# Shaping an antibody against Cas2

A tyrosine near the end of a helix, just before a short loop, marks this site on Cas2, a CRISPR-associated endoribonuclease from Negativicutes. The binder is an antibody Fv, made of heavy and light variable domains. All structures and binding effects described here come from computation, and none is measured.

Target sequence: MRLILMFDLPTNTSTDKKNYNTFKKHIVNLGFCMLQYSIYTRIVKNNDDADKYIHRLKYNIPPKGSIRLLKITEKQYSNMLILQGNITYSEQLLENINQIIDL

Starting antibody: VH: DVKLQESGGGSVKLGGSLKLSCVVSGFTLEDYAISWVRQTPEKRLELVAVINIFPGNTYYPDNVKGRFTISRDNAENTLYLQMSSLKSEDTALYYCARGYEHDVGYAYWGQGTSVTVSS VL: DIQLTQSPASLAVSLGQRATISCRASQSFSESSSRWLHWYQHKPGQPPKLLIKYVDELASGVPARFSGSGSGTDFTLNIHPVEEEDTATYYCQHTDGLPSTFGGGTKLEIK

Co-folded model of the target and the binder:
């Protein structure tokens, strides 16, 4: 199971820029990796594990903007079409780490 | 090691003011939501304030809202609780507390600082 | 606001027996998993100690004689076998939003 976290946060003021960077640091600390700008993913074990991350996110929500989260299966994620570009370094690293760990 | 140490408690008259401090070590204060929790003489535990990782985002239950102010000085690794218009019901042992990693639930507590409000 | 009601307010248990402490929420938690309930041990002169998180997960360093269970609005802390060092007050807490509230406490004494 994988979480897809998508956000649109303002960066107009110095406070807004600090909140944007604080949120990015927070979700990286929760183990999310960047897929694309403002789109992050995390592998989770099951629905209970997913709900714990949702709960942690709810305790530290920035005061402005839009934040959305989608739960999908690993099969749905692997079936994602790349219409332009290639897989990211983050995706490539996760694939390589999974191969090493499975040894 | 994560450590929290409260100070600034004491005796104060009804309607008075008092400022509590919580000095932290072993973690970056601004990276975590931190709470003040008190234990009343009746041994009840009550949340009194929360500050989260975003500047200015604070929470107070209704019984202290407008009288208590949580703040932090990240450069000094110090959390504060400014208490004013103190009532007899505010007599308690005051703790600062933090969750384990970025989890909820208070895994780390200080030793507490005692506040007595007397007539 | 969610209110937590603990029962009993106090109990005395013989060494080696089972202590059972109940916690009831005034309403179900908003998340689908209903796992936002935690348990603490509080001994005089010490800060509260997290025992169990998320209904049934033991906190680090907590002995296996402590266990939690429950769902919906009804939750239970079990201590078996009870030991001398378990003399304390036990609290449940919910973290389903703010305010997070605590139960009124249950004092456990060893007979």

Numbering runs sequentially along each chain rather than following an antibody scheme. Antibody residues are marked heavy or light, and all others belong to the target.

That tyrosine is target Tyr59, which shares a helix with Asp48, Asp51, Lys52, His55, Arg56 and Lys58. The loop runs from Asn60 to Pro63, and another helical stretch supplies Thr15, Lys18, Asn19, Thr22, Phe23 and His26. Each trial mutates the working design, the best so far, and is compared with it.

## CDR-H2 and the target's loop

Trial 1. What does heavy Pro55Ile, in CDR-H2, do to predicted affinity?

Result: Predicted affinity is higher, and the mutation is kept. The proline only grazes target Asn19. Isoleucine packs against Thr15 and Lys18, and its backbone forms a hydrogen bond with Asn19. A branched hydrocarbon suits the nonpolar parts of threonine and lysine, and replacing proline frees a backbone NH. These gains apparently outweigh the loss of heavy His102's packing on Asn29 and Leu30 and of a backbone hydrogen bond from light Thr95 to Tyr59.

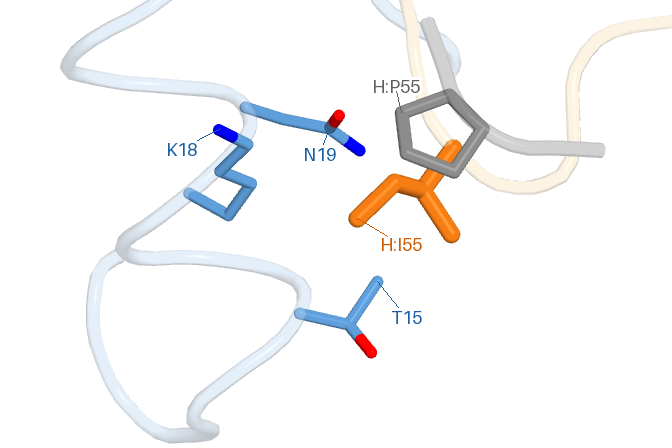
Heavy Pro55Ile beside target Thr15, Lys18 and Asn19, with the old side chain gray, the new one orange and target residues blue. Throughout, dashed lines are the polar contacts of just the one model drawn; the discussion ignores those that don't recur across predictions.

Trial 2. How does the design respond to heavy Ile53His, in the same loop?

Result: Predicted affinity is far lower, so the isoleucine stays. It lies against target Thr22, His26 and Asn60, with a backbone hydrogen bond to Asn60. The histidine variant cannot be placed with confidence, so its contacts are unknown. A flat, polar ring may fit poorly in a space that suits a branched aliphatic group.

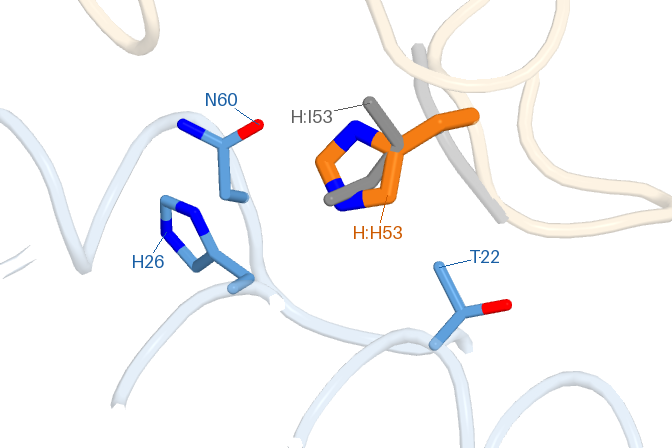
Heavy Ile53His with target Thr22, His26 and Asn60.

Trial 3. What follows from heavy Asn57Ser + light Leu98Met, in CDR-H2 and CDR-L3?

Result: The pair has higher predicted affinity, and both mutations join the working design. Heavy Asn57 hydrogen-bonds to the backbone of target Ile61, which the shorter serine only brushes. Light Leu98 has no consistent contact, while the flexible methionine just reaches Tyr59. These contacts do not explain the gain, and neither mutation can be credited alone.

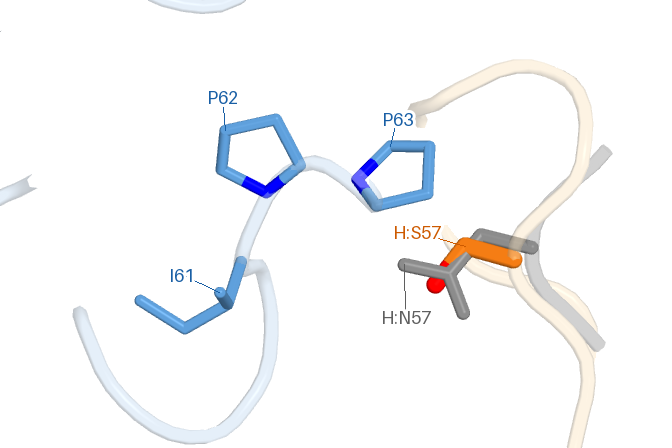
Heavy Asn57Ser next to target Ile61, Pro62 and Pro63.

## The helical faces and their edges

Trial 4. Where does heavy Gly56Ala + heavy Val104Pro, in CDR-H2 and CDR-H3, leave the design?

Result: Predicted affinity is about the same, and neither mutation is kept. Alanine skims target Pro63 as glycine does, and proline rests on His55 and Tyr59 as valine does. Elsewhere, heavy Phe54 gains packing on Pro63 and heavy His102 on His26, while light Arg35 is no longer close to the like-charged Lys52. Exchanging small nonpolar residues seems to preserve the fit without improving it.

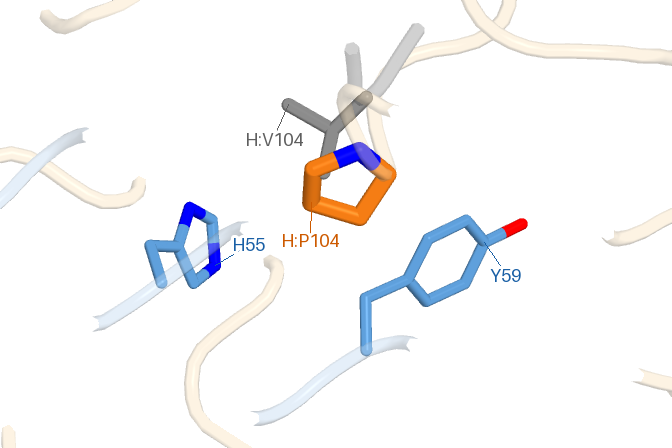
Heavy Val104Pro with target His55 and Tyr59.

Trial 5. What about heavy Val50Leu + heavy Val104Ala, again in CDR-H2 and CDR-H3?

Result: This pair gives higher predicted affinity and is carried forward. Heavy Val50 has no stable contact, but the longer leucine reaches target Tyr59. Heavy Ala104 keeps valine's packing on Tyr59 and gives up that on His55. Heavy His102 also settles against His26, and light Ser33 hydrogen-bonds to Asp51. Lengthening one side chain while shortening another may enclose the tyrosine ring better, though their separate effects are unknown.

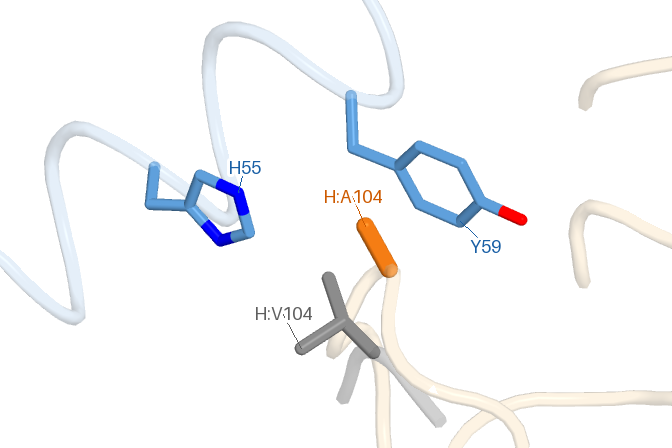
Heavy Val104Ala with target His55 and Tyr59.

Trial 6. What happens with heavy Ile55Ser, back in CDR-H2?

Result: Predicted affinity is lower, and isoleucine is retained. Serine preserves the backbone hydrogen bond to target Asn19 but loses the packing on Thr15 and Lys18. Proline lacks that packing too, which suggests that isoleucine's advantage comes at least partly from its nonpolar side chain.

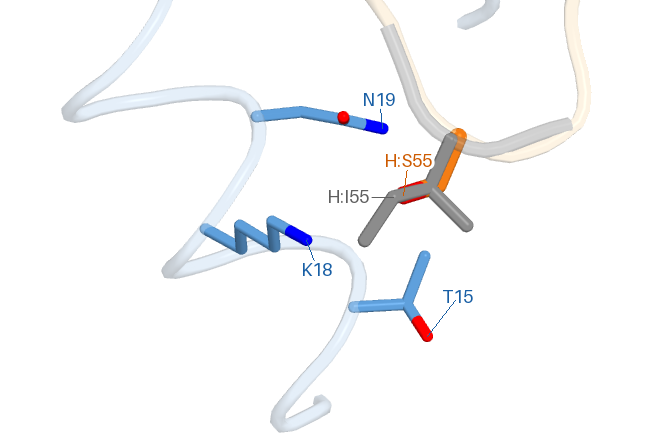
Heavy Ile55Ser beside target Thr15, Lys18 and Asn19.

Trial 7. How does heavy Asp103Tyr + light Glu31Asp, in CDR-H3 and CDR-L1, fare?

Result: With lower predicted affinity, the pair is set aside. Heavy Tyr103 packs on target Tyr59 but gives up the aspartate's salt bridge to Arg56. Light Glu31 pairs with Lys58, whereas the shorter aspartate lies against the similarly charged Asp51. Light Tyr54 also loses its packing on Lys52. Lost charge pairing and new repulsion are plausible causes, but the cost cannot be divided between the mutations.

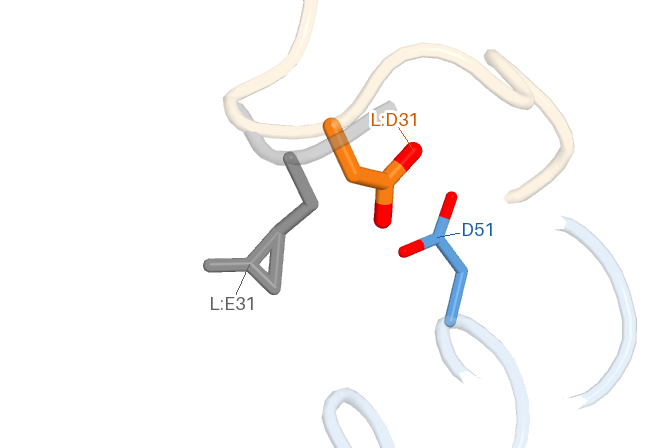
Light Glu31Asp near target Asp51, with the old binder laid onto the new pose.

Trial 8. What comes of heavy Ser35Asp + light His38Phe, in CDR-H1 and the light framework?

Result: Predicted affinity is much lower, and both are discarded. Heavy Ser35 lightly touches target Tyr59, as light His38 does His55. The variant has no reliable modelled pose. Such positions generally lie near the junction of the two variable domains, where a new charge or a more hydrophobic ring could disturb the antibody itself. Either mutation could be responsible.

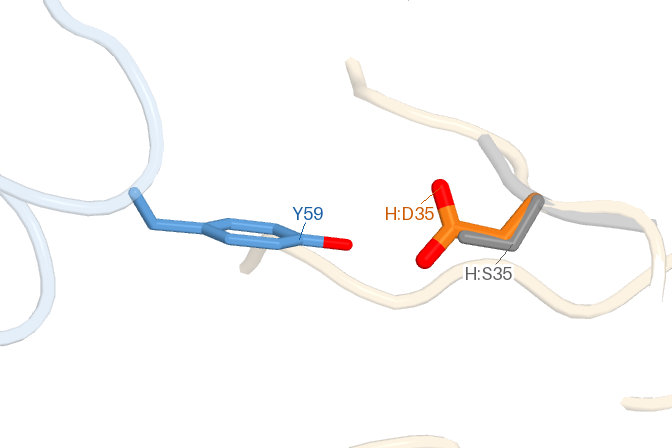
Heavy Ser35Asp near target Tyr59, with the variant laid onto the earlier design's pose.

## The loop and the adjoining helices

Trial 9. What is the effect of heavy Phe54Met, in CDR-H2?

Result: Predicted affinity is far lower, so phenylalanine remains. Its ring nestles among target Asn19, Thr22, Phe23, Asn60, Ile61 and Pro62. Methionine reaches the same residues except Ile61. Heavy Ile53 loses its backbone hydrogen bond to Asn60 and light Ser33 its packing on Asp51, although heavy Asn52 gains a hydrogen bond to the Tyr59 backbone. Being hydrophobic is apparently not enough here: a broad, rigid ring probably fills the space better than a flexible chain.

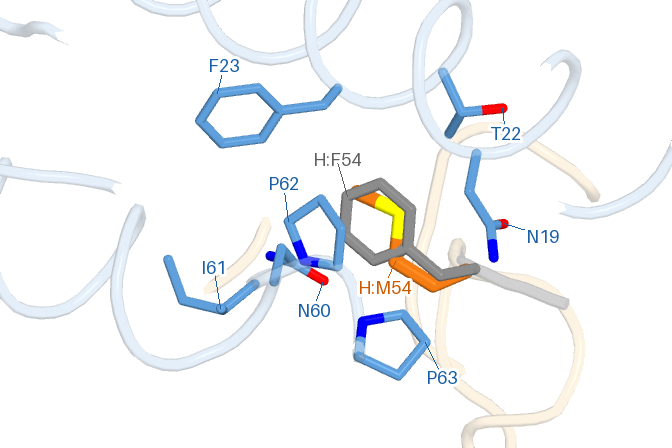
Heavy Phe54Met among target Asn19, Thr22, Phe23, Asn60, Ile61, Pro62 and Pro63.

Trial 10. How does light Thr95Ser, in CDR-L3, compare?

Result: Predicted affinity is essentially unchanged, and the working design keeps threonine. Light Thr95 hydrogen-bonds to target His55 through both backbone and side chain, while serine makes only glancing contact. These bonds seem to add little overall, perhaps because water can satisfy the same polar groups.

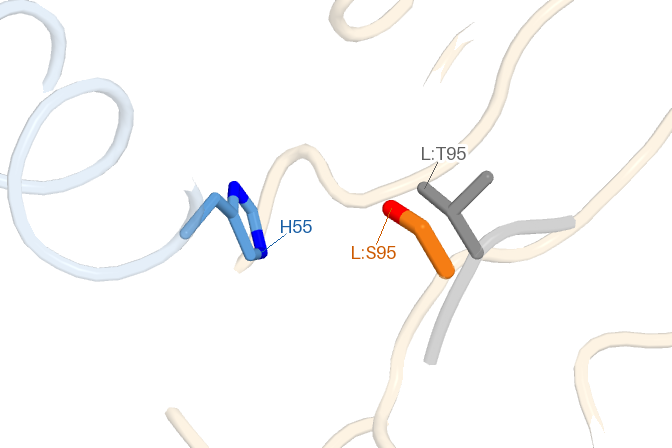
Light Thr95Ser beside target His55.

Trial 11. What does heavy Asn52Asp, in CDR-H2, bring?

Result: It brings lower predicted affinity and is not adopted. The asparagine sits loosely by target Tyr59, Asn60 and Ile61. Aspartate forms a hydrogen bond with Asn60, and heavy Phe54 gains contact with Pro63. However, heavy Leu50 loses its packing on Tyr59 and heavy Ile53 its backbone bond to Asn60. Unlike an amide, a carboxylate cannot donate hydrogen bonds to backbone carbonyls, so it may unsettle the local fit.

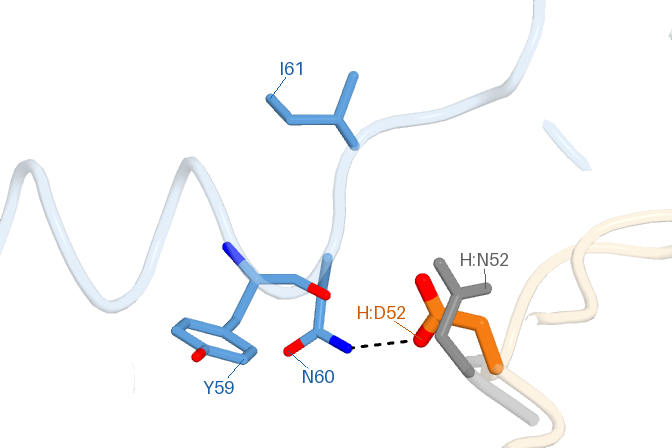
Heavy Asn52Asp with target Tyr59, Asn60 and Ile61.

Trial 12. What happens with heavy Asp31Arg + heavy Phe54Asn, in CDR-H1 and CDR-H2?

Result: Predicted affinity is far lower, and neither is kept. Heavy Asp31 forms a salt bridge with target Lys25, which arginine could repel. Asparagine replaces the closely packed ring of heavy Phe54 with a small polar group. Both explanations are tentative, since the mutations come together and the variant's position on the target is uncertain.

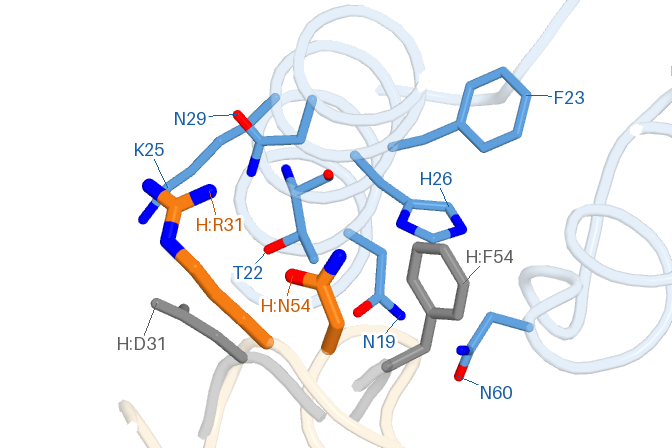
Heavy Phe54Asn and heavy Asp31Arg with target Asn19, Thr22, Phe23, Lys25, His26, Asn29 and Asn60, the variant laid onto the earlier design's pose.

## Across the two chains

Trial 13. How does the design respond to light Pro99Glu, in CDR-L3?

Result: Predicted affinity is higher, and the mutation enters the working design. Neither residue makes lasting contact with the target, so the effect appears indirect. Heavy Asn52 gains a hydrogen bond to the Tyr59 backbone, light Arg35 a salt bridge with Asp48, and light Trp36 packing on Ile54. Meanwhile, heavy Asp103 and light Glu31 lose their salt bridges to Arg56 and Lys58, and light Ser33 its hydrogen bond to Asp51. Removing proline may let the loop relax and the antibody reseat itself, though this mixed exchange does not establish the cause.

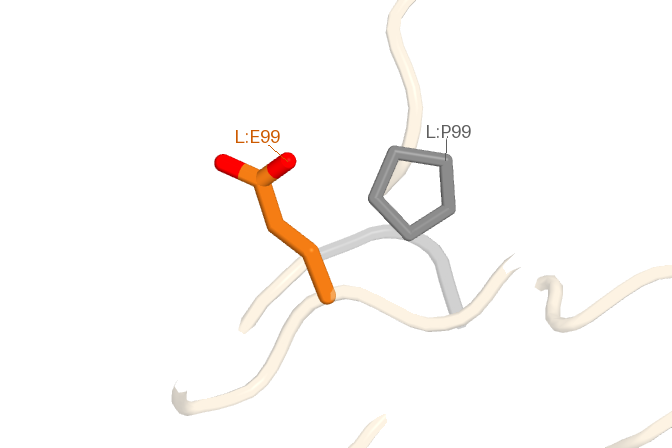
Light Pro99Glu, with no target residue close enough to be drawn.

Trial 14. What does heavy Ser35Thr + heavy Tyr106His, in CDR-H1 and CDR-H3, change?

Result: Predicted affinity stays about level, so the working design stands. Both positions only graze target Tyr59, before and after. Heavy Asp103 regains its salt bridge with Arg56 and heavy Ala104 packs on His55, without a net benefit. These conservative swaps, which retain a hydroxyl and an aromatic ring respectively, appear tolerable together.

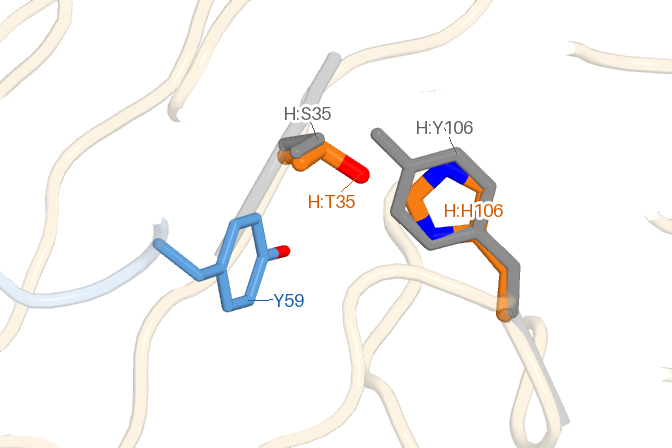
Heavy Ser35Thr and heavy Tyr106His near target Tyr59.

Trial 15. What follows from heavy Phe54Asp + light Glu31Gly, in CDR-H2 and CDR-L1?

Result: Predicted affinity is much lower, the pose is too uncertain to read, and both mutations are dropped. Aspartate would put a charge where heavy Phe54 meets target Phe23, Ile61 and Pro62. Light Glu31 by now only brushes Asp51, although glycine could loosen its loop. Losing the ring is the likelier cause, given the methionine result, but this pair does not isolate it.

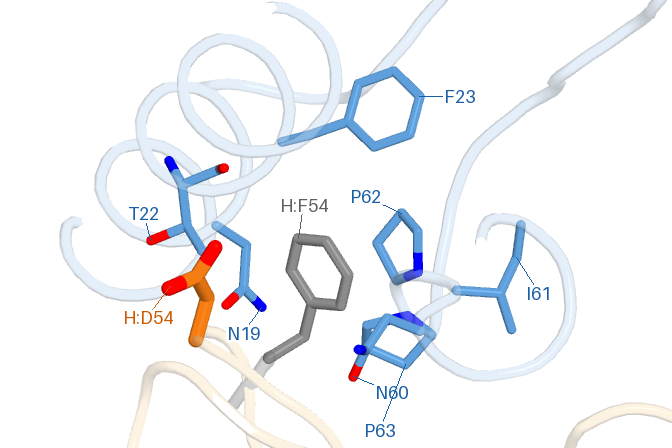
Heavy Phe54Asp among target Asn19, Thr22, Phe23, Asn60, Ile61, Pro62 and Pro63, with the variant laid onto the earlier design's pose.

## The assembled interface

The best design is the one from trial 13. It carries heavy Val50Leu + Pro55Ile + Asn57Ser + Val104Ala and light Leu98Met + Pro99Glu. Its predicted affinity is far higher than the starting antibody's, and its interface is modelled with confidence.

Final antibody: VH: DVKLQESGGGSVKLGGSLKLSCVVSGFTLEDYAISWVRQTPEKRLELVALINIFIGSTYYPDNVKGRFTISRDNAENTLYLQMSSLKSEDTALYYCARGYEHDAGYAYWGQGTSVTVSS VL: DIQLTQSPASLAVSLGQRATISCRASQSFSESSSRWLHWYQHKPGQPPKLLIKYVDELASGVPARFSGSGSGTDFTLNIHPVEEEDTATYYCQHTDGMESTFGGGTKLEIK

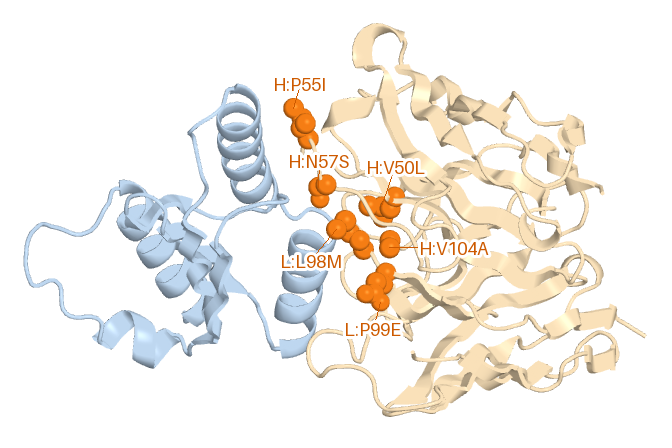
The whole final complex, with the target pale blue, the binder pale orange and side chains that differ from the start shown as orange spheres.

## What this target wants

The predictions favor a nonpolar run in CDR-H2: an aromatic ring at heavy 54, between target Phe23 and the Asn60 to Pro62 loop, flanked by branched aliphatic side chains. Heavy Ile53 covers Thr22 and His26, and heavy Ile55 covers Thr15 and Lys18. Neutral hydrogen-bond donors suit the nearby target backbone, which heavy Asn52 and heavy Ser57 engage in the final model.

Around target Tyr59, the favored design places the nonpolar heavy Ala33, Leu50 and Ala104 and light Met98, while light Trp36 lies along the same helix. Complementary charges complete the interface: heavy Glu101 with Arg56, light Asp96 with Lys58, light Glu57 with Lys52 and light Arg35 with Asp48. Some salt bridges change partners between designs, so overall charge matching may matter more than any one pair. Glutamate is favored over proline at light 99, even without direct contact.

The predictions argue against replacing heavy Phe54, even with methionine, and against histidine at heavy 53, serine at heavy 55 or aspartate at heavy 52. Less certainly, because the evidence comes from paired mutations, they discourage placing like charges near target Asp51 or Lys25, or an acid at heavy 35.